Mutations in an antibody Fv against an HMA domain-containing protein

The target is an HMA domain-containing protein from Pseudomonadota.

Target sequence: MVTLNVTGMTCDGCVRSVERIIKAQDPDAQVKVDLGSGRVEANTSAQPAALVEAIEAAGFGATPVA

Starting Fv, with heavy chain (HC) and light chain (LC) each numbered sequentially: VH: QVQLQQSGPRLVRPSQTLSLTCAISGDSITSGKNYWSWIRQSPSRGLEWLGRTLFGYSPINEYAVSVKSRITVNPDTSRNQFTLQLNSVTPEDTALYYCARSNIKDEGNPFEYWGQGTLVTVSS VL: QSALTQPASVSGSPGQSITISCTGTSSDVRGYKDFTWYQQHPDKAPKVLLYYVNKRPSGVSSRFSGSKSGNTASLTISGLQAEDQADYHCSSEASDEAYVFGGGTKLTVL

Predicted complex (target, then binder):
């Protein structure tokens, strides 16, 4: 389980884009996004650093939650 | 400056595979920042989005329901390009084909850059 | 069949305002929220006029404006000019497809 705080998501389309980015790292990931809080939870084998890098490359902000 | 340059055959016979290539300059397909799409236009159906790819460790491809069983869109990172393959074409696939880029973060993902278009005729 | 319906043609005189509609016919969960408008001159690729209903890219005249009510988006062109004679396309996302386009509207400037 990886939990991230993601900034820059302003609409439902942005939520879908973040979900696609995570699945591009791990196609088996199960992703839950809360648009209002920016909280993203992923059941994934992908490393948190790889997810952060991919999300930031797309222009969003991302920080892991410890 | 971002430019999309298309190449591929103008005539394809029914039942064959239509293959088109879109070469990208001024941007990188591996950045992970953009969707790379194929869109076609015909007088009878207007504009039709066909599919897109998003580059990543496991690239995400999405396809229109109407062509999903016959279409593949693939990145070619070594040449900074992406391709369209449409199998089992019929005369109904005759259209002007465009490649296009949209930014994954932009609301609604507008197609801000388009290739020059390739008119493909499917006939015997 | 297109899930987005546009009038086939509209016309107006220079200096007038005209409006082109784009109406979604699907009742999916997400609805039609992120409407985009494209202008297409003959033998040219489409060009973005508005996205996310009413956002205007750099370089697009403020004469182009957009609005939405329910499943209907509207493109309004004020101060109509001869160069506005073109085809206009709307697009949006649907829940089961990434994008759908409307059938297009031919604008004639009289």
């Amino acid at each position: 389980m990886v939990t991230l705080n993601v900034t820059g998501m302003t609409c439902d389309g942005c939520v879908r884009s973040v979900e696609r980015i995570i699945k591009a790292q791990d196609p088996d990931a199960q992703v839950k996004v809360d648009l209002g809080s920016g909280r993203v939870e992923a059941n994934t084998s992908a490393q948190p650093a790889a997810l952060v890098e991919a999300i930031e490359a797309a222009g969003f902000g991302a920080t892991p939650v410890a | 400056q971002v430019q999309l340059q298309q190449s591929g055959p103008r005539l394809v016979r029914p039942s064959q595979t239509l293959s088109l290539t879109c070469a990208i300059s001024g941007d990188s397909i591996t950045s992970g920042k953009n969707y790379w799409s194929w869109i076609r236009q015909s007088p009878s159906r207007g504009l039709e989005w066909l599919g897109r790819t998003l580059f990543g460790y496991s690239p995400i491809n999405e396809y229109a329901v109407s062509v999903k069983s016959r279409i593949t869109v693939n990145p070619d990172t070594s040449r900074n390009q992406f391709t369209l393959q449409l199998n089992s074409v019929t005369p109904e696939d005759t259209a002007l084909y465009y490649c296009a880029r949209s930014n994954i973060k932009d609301e609604g993902n507008p197609f801000e850059y388009w290739g020059q278009g390739t008119l493909v005729t499917v006939s015997s | 069949q297109s899930a987005l319906t546009q009038p086939a043609s509209v016309s107006g005189s220079p200096g007038q305002s005209i409006t082109i509609s784009c109406t979604g016919t699907s009742s999916d969960v997400r609805g039609y929220k992120d409407f985009t408008w494209y202008q297409q001159h003959p033998d040219k690729a489409p060009k973005v006029l508005l996205y996310y209903v009413n956002k205007r890219p750099s370089g697009v005249s403020s004469r182009f404006s957009g609005s939405k009510s329910g499943n209907t988006a509207s493109l309004t062109i004020s101060g109509l000019q001869a160069e506005d004679q073109a085809d206009y396309h709307c697009s949006s996302e649907a829940s089961d497809e990434a994008y759908v386009f409307g059938g297009g509207t031919k604008l004639t400037v009289l």

The structures and binding effects described here, however plausible, are computed predictions and have not been measured.

Candidate 1. LC Gly31Asn adds a small polar side chain in CDR-L1, where the glycine makes no lasting contact with the target. The predicted verdict is neutral for binding. The asparagine finds no steady partner either, probably because it lies too far from the target, and the starting design remains the parent sequence.

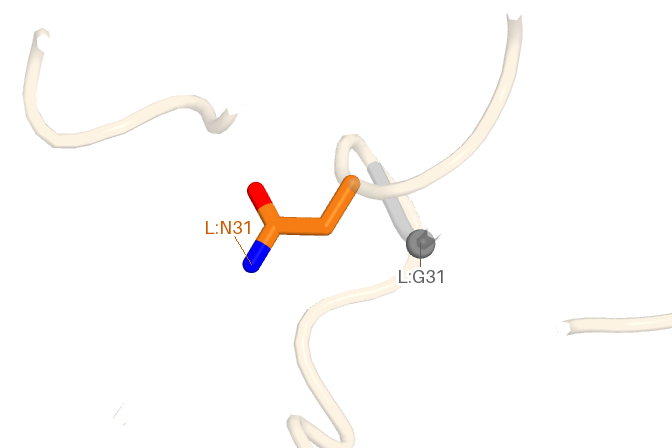
LC Gly31Asn is shown with the old residue gray and the new one orange; target residues, blue in the close-ups, are too distant to appear here. In every panel, a dashed line is a polar contact in that particular model; the discussion ignores those that don't recur across predictions.

Candidate 2. HC Leu54His replaces a CDR-H2 leucine that rests against target Arg20. The mutation is expected to leave the Fv about as able to bind as before, and it is not kept. The histidine cannot be placed reliably, so it is only a conjecture that its ring supplies enough bulk to stand in for leucine.

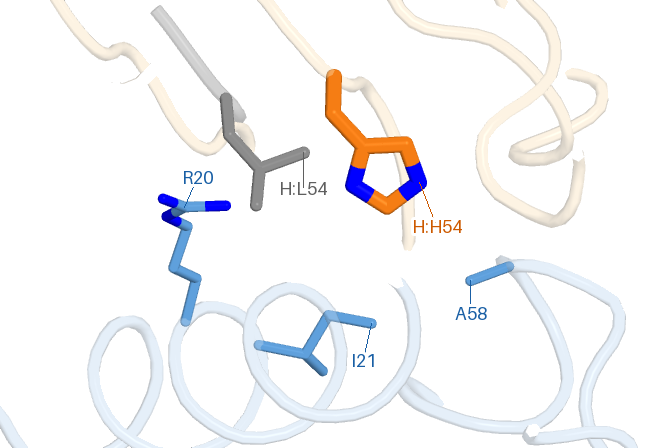
HC Leu54His is shown with target Arg20, Ile21 and Ala58.

Candidate 3. HC Gly56Tyr puts an aromatic ring on a CDR-H2 glycine that just grazes target Ala24 and Gln25. Versus the parent sequence, this candidate is predicted to be the weaker binder. Its modelled arrangement is uncertain, but the loop may lack room for a ring or may need a backbone shape that glycine adopts more easily.

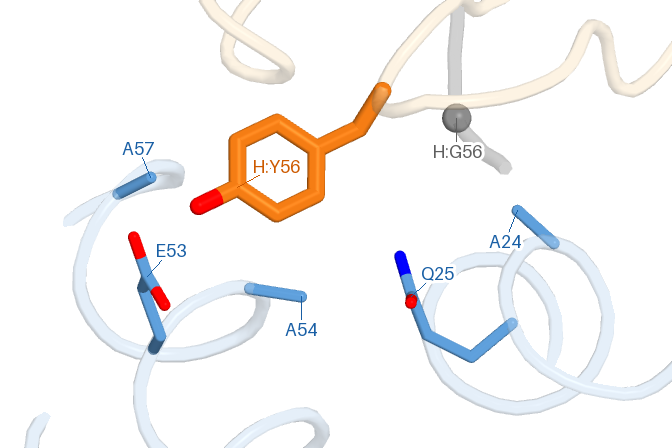
HC Gly56Tyr is laid onto the parent's pose, with target Ala24, Gln25, Glu53, Ala54 and Ala57.

Candidate 4. HC Ile104Val shortens a CDR-H3 residue that lies against target Ser17, Ile21 and Ala58 and hydrogen-bonds to Ser17 through its backbone. What the mutation produces, by prediction, is much tighter binding. Valine keeps the backbone bond and the Ala58 contact, while HC Leu54 now reaches target Ile21. The smaller branched side chain may let the neighbouring loops settle better against the target's helices. This candidate becomes the parent sequence.

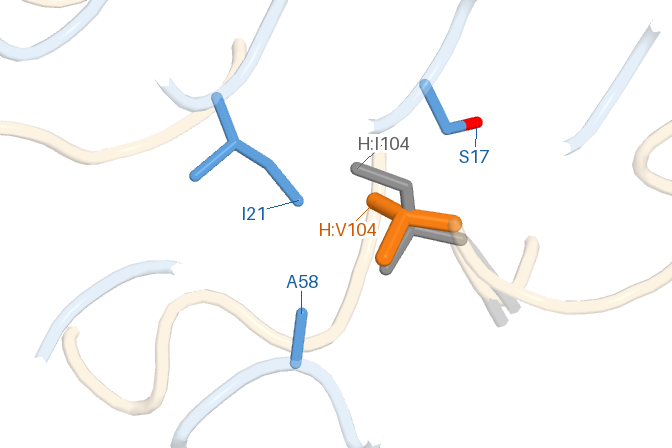
HC Ile104Val is shown with target Ser17, Ile21 and Ala58.

Candidate 5. HC Gly56Leu places an aliphatic side chain on the glycine that skims target Ala24 and Gln25. The change is computed to be strongly destabilizing for binding. Leucine meets target Ile21, Ala57 and Ala58 in a shifted pose. HC Val104 gains target Phe60, and HC Lys33 trades packing against target Ala57 for a bond to its backbone, but HC Tyr35 loses both its hydrogen bond and its packing with target Arg20. The new hydrophobic contacts apparently come at the cost of a better overall fit.

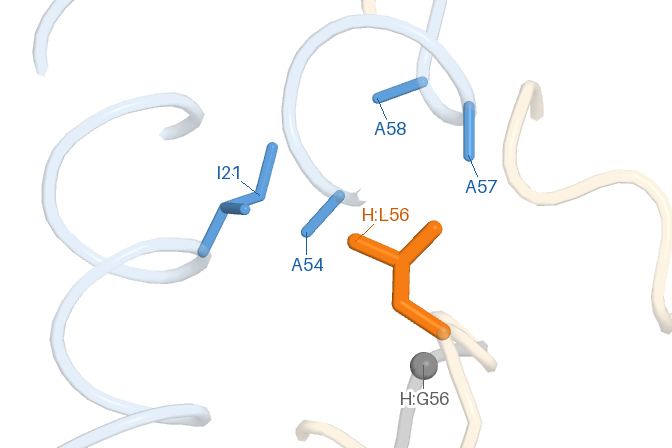
HC Gly56Leu is shown with target Ile21, Ala54, Ala57 and Ala58, with the parent laid onto the new pose.

Candidate 6. HC Ser58Leu alters a CDR-H2 serine that touches target Pro27 and shares a main-chain hydrogen bond with target Ala24. The mutation is expected to leave the Fv less able to bind. Leucine lies against target Ala24 and Gln25, and LC Asp34 gains a bond to the backbone of target Gly13, but the serine's interactions are gone. The larger side chain probably pushes the two backbones out of register.

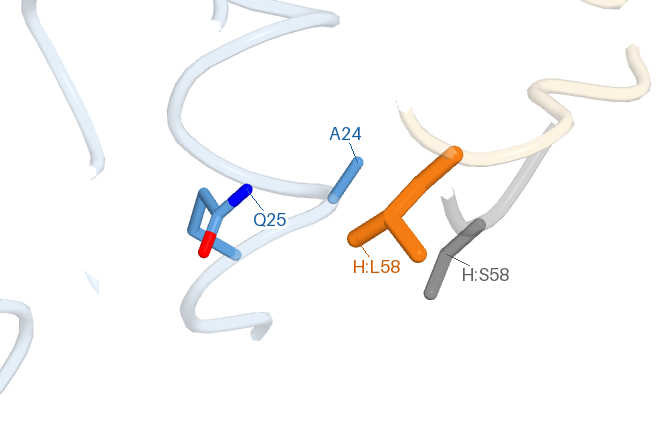
HC Ser58Leu is shown with target Ala24 and Gln25, with the parent laid onto the new pose.

Candidate 7. HC Ser58Pro replaces the same serine, the backbone partner of target Ala24, with a rigid ring. Against the parent sequence, this candidate is modelled as the weaker binder. Proline only brushes Ala24. HC Ile60 and Val104 pick up target Ile21 and Phe60 respectively, while HC Tyr35 lets go of target Arg20 and HC Lys33 of target Ala57. Proline has no amide hydrogen and restricts the loop's shape, and the missing main-chain bond is a plausible cause shared with leucine.

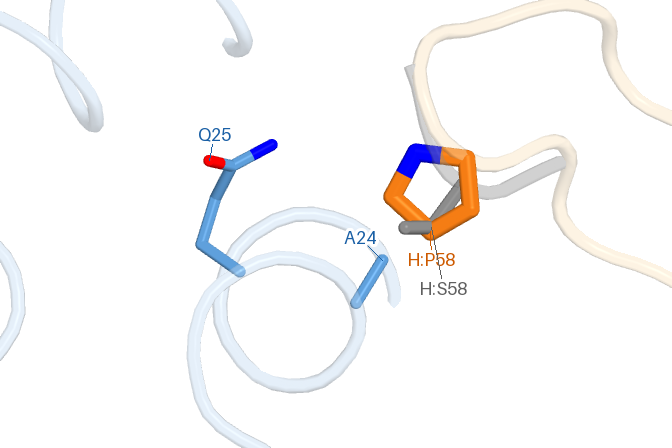
HC Ser58Pro is shown with target Ala24 and Gln25, with the parent laid onto the new pose.

Candidate 8. HC Lys33Tyr exchanges a CDR-H1 lysine lying against target Ala57 for an aromatic residue. The predicted result is much weaker binding. Tyrosine contacts target Ala58 instead. That small shift hardly explains so large a loss, although the site may favor the flexibility or positive charge of lysine.

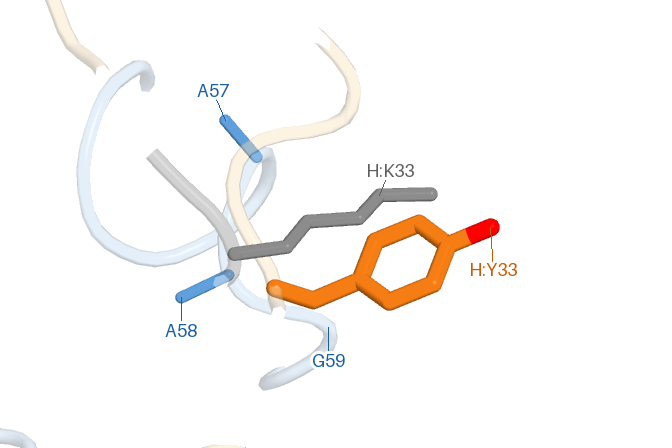
HC Lys33Tyr is shown with target Ala57, Ala58 and Gly59.

Candidate 9. HC Lys105Arg changes a CDR-H3 lysine that lies along target Gly59 and Phe60 and hydrogen-bonds to the Gly59 backbone. The computed verdict is neutral for binding. Arginine reproduces these contacts, suggesting that either long, positive side chain suits this target loop. A new salt bridge between LC Glu97 and target Arg20 brings no evident advantage, and the parent sequence keeps its lysine.

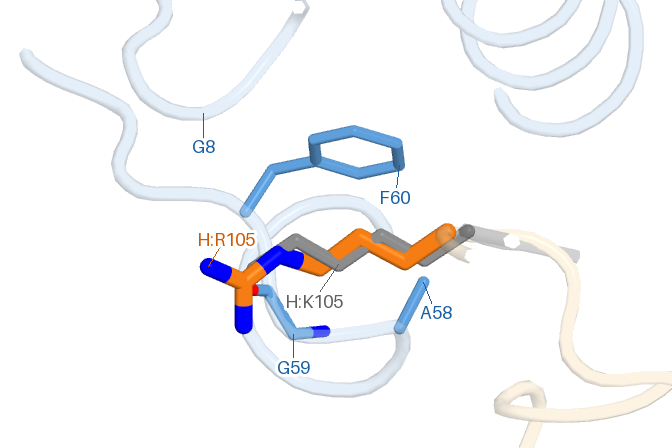
HC Lys105Arg is shown with target Gly8, Ala58, Gly59 and Phe60.

Candidate 10. HC Tyr35Ala truncates a CDR-H1 tyrosine that, in the parent sequence, hydrogen-bonds to target Ser17 and Arg20 and also leans on that arginine. The Fv is expected to be far less able to bind. No dependable placement emerges for the alanine, but a methyl group offers neither the hydroxyl nor the broad ring of tyrosine, which probably accounts for the loss.

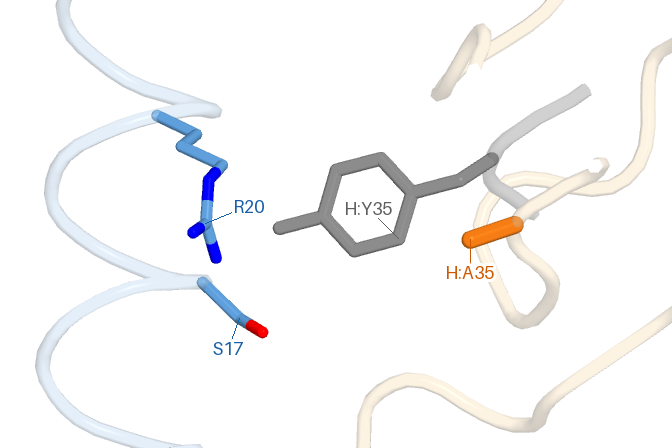
HC Tyr35Ala is shown with target Ser17 and Arg20.

Candidate 11. LC Glu93Gly removes a CDR-L3 glutamate that forms salt bridges with target Arg16 and Arg20. Versus the parent sequence, this candidate is predicted to be about as good a binder, and it is not carried forward. Glycine makes no persistent contact with the target. The salt bridges thus seem to give little net benefit, perhaps because their attraction is offset by the cost of stripping water from the charges.

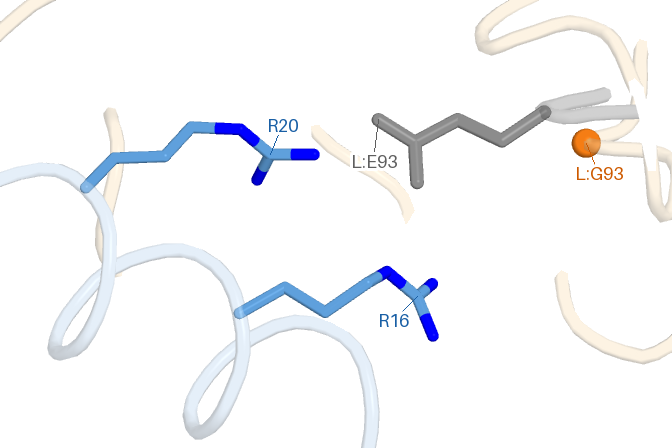
LC Glu93Gly is shown with target Arg16 and Arg20.

Candidate 12. HC Lys33Ile substitutes a branched hydrophobic residue for the lysine beside target Ala57. What it produces in the model is weaker binding, even though isoleucine touches both target Ala57 and Ala58. Taken with the larger loss for tyrosine, this suggests that nonpolar contact here cannot replace a flexible chain ending in a charged hydrogen-bond donor.

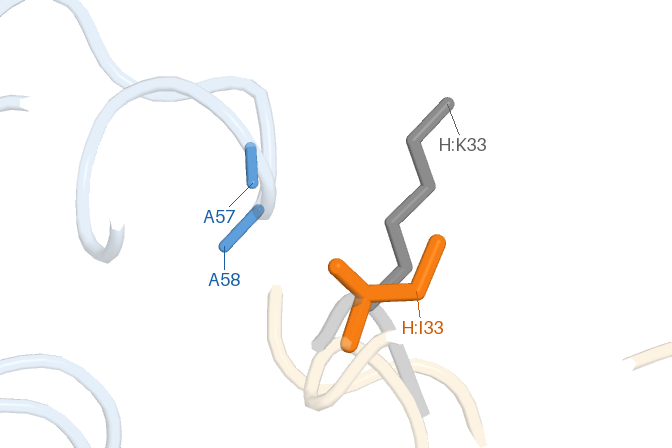
HC Lys33Ile is shown with target Ala57 and Ala58.

Candidate 13. HC Leu54Ser puts a small polar residue in place of the leucine that now sits against target Arg20 and Ile21. The change is predicted to be strongly destabilizing for binding. The serine's position is unresolved, but it is probably too short to cover this patch of helix. Since histidine is tolerated in the starting design, size may matter more here than strictly aliphatic character.

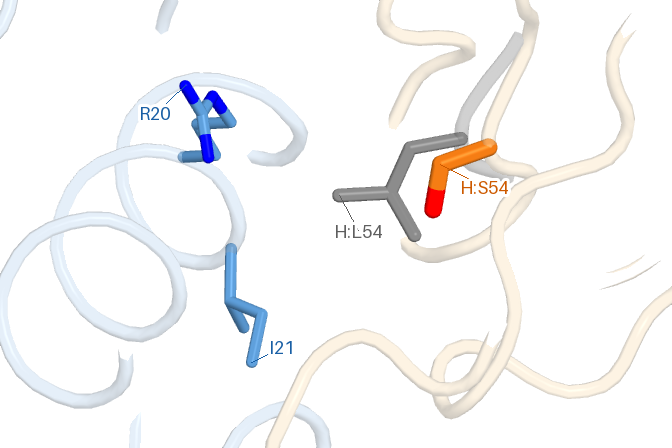
HC Leu54Ser is laid onto the parent's pose, with target Arg20 and Ile21.

Candidate 14. LC Glu93His replaces the glutamate paired with target Arg16 and Arg20 by a largely uncharged ring. The mutation is expected to leave the Fv far better able to bind. Histidine itself has no steady target partner. Elsewhere, LC Glu97 comes to rest against target Arg16, and HC Lys33 exchanges packing against target Ala57 for a hydrogen bond to its backbone. HC Val104 loses target Ala58, and LC Lys33 loses its salt bridge with target Asp12. Removing the charge cannot be the whole reason, because glycine does that without benefit. The ring may reshape its surroundings, though the contacts do not establish how. This candidate becomes the parent sequence.

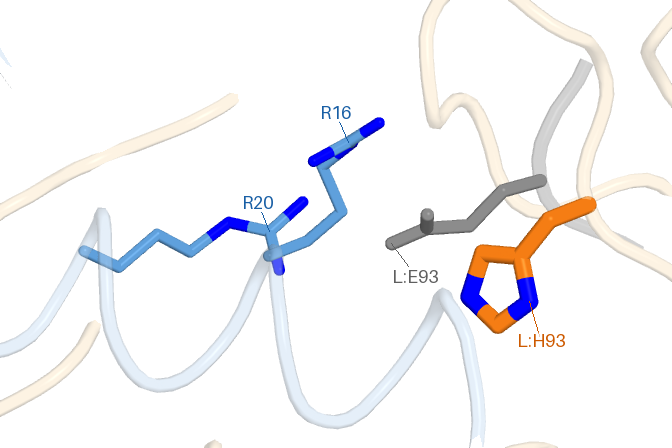
LC Glu93His is shown with target Arg16 and Arg20.

Candidate 15. HC Tyr35Gln substitutes a flexible amide for the tyrosine that bonds to target Ser17 and Arg20 and lies against the latter. Against the new parent sequence, this candidate is computed to be much the weaker binder. Glutamine keeps a hydrogen bond to Arg20 but neither the packing nor the Ser17 bond. HC Lys33 also loses its hold on target Ala57 and Ala58, and HC Lys105 parts from target Gly8. As with alanine, the likely lesson is that this site needs the ring and hydroxyl together.

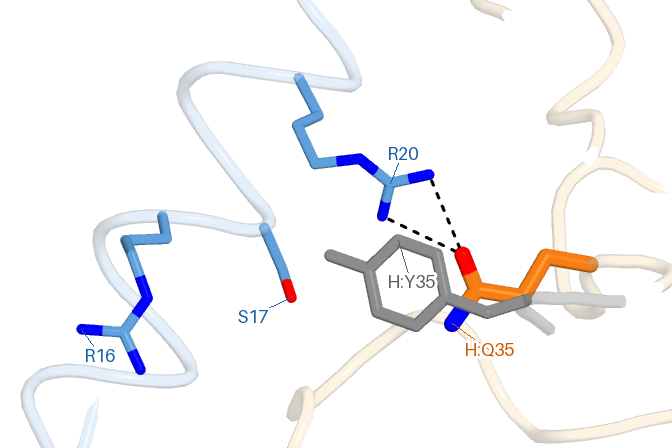
HC Tyr35Gln is shown with target Arg16, Ser17 and Arg20.

Candidate 16. HC Phe55Asn replaces a CDR-H2 phenylalanine that has only glancing contact with target Ala24. The mutation produces much weaker predicted binding. Asparagine is equally marginal at Ala24, while HC Lys33 slips from its bond with the target Ala57 backbone to simple packing. Direct contacts explain little here, and the phenyl ring may instead support the Fv's own loops. The parent sequence is unchanged.

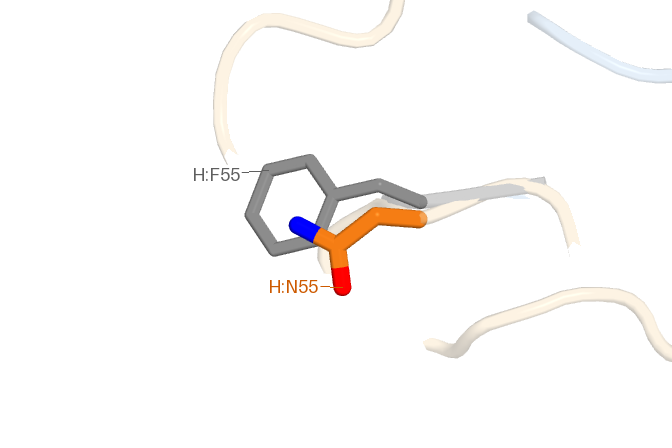
HC Phe55Asn is shown with no target residue near enough to be drawn.

The best design overall is candidate 14, which carries HC Ile104Val/LC Glu93His. It is predicted to bind far better than the starting Fv, and its interface is modelled with confidence.

Final sequence: VH: QVQLQQSGPRLVRPSQTLSLTCAISGDSITSGKNYWSWIRQSPSRGLEWLGRTLFGYSPINEYAVSVKSRITVNPDTSRNQFTLQLNSVTPEDTALYYCARSNVKDEGNPFEYWGQGTLVTVSS VL: QSALTQPASVSGSPGQSITISCTGTSSDVRGYKDFTWYQQHPDKAPKVLLYYVNKRPSGVSSRFSGSKSGNTASLTISGLQAEDQADYHCSSHASDEAYVFGGGTKLTVL

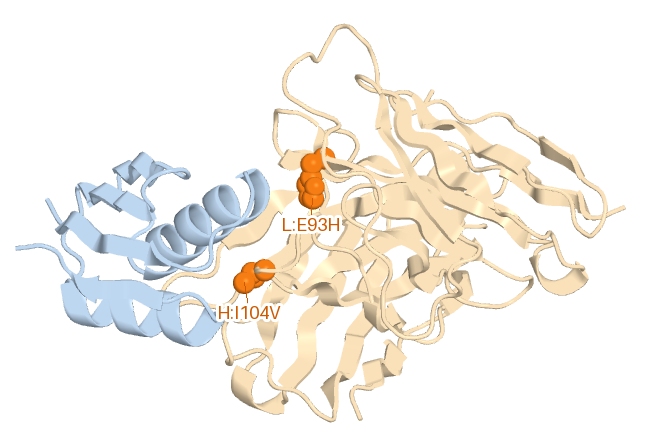
The final complex is shown with the target pale blue, the Fv pale orange, and the side chains of HC Val104 and LC His93 as orange spheres.

The predictions favor a binder organized around the target helix bearing Ser17, Arg20, Ile21 and Ala24. Tyrosine at HC 35 supplies both packing and hydrogen bonds, and HC 54 appears to need a side chain about as bulky as leucine. HC Glu62 and LC Glu97 pair with target Arg20, although their individual worth is untested. In CDR-H2, glycine at HC 56 and serine at HC 58 suit the close approach that lets the backbone of HC Tyr57 and Ser58 bond to target Ala24, and HC Phe55 is worth keeping despite its slight contact.

Along target Ala57 to Phe60, the predictions favor long, positive side chains: lysine at HC 33, and lysine or arginine at HC 105. They prefer valine to isoleucine at HC 104, and histidine to glutamate or glycine at LC 93, apparently for the fit these allow their neighbours. They disfavor bulk at HC 56, leucine or proline at HC 58, hydrophobic replacements at HC 33, a small polar residue at HC 54, and loss of the ring at HC 35 or 55. Added contact is not expected to help if it pulls HC Tyr35 away from target Arg20 or breaks the backbone pairing with target Ala24.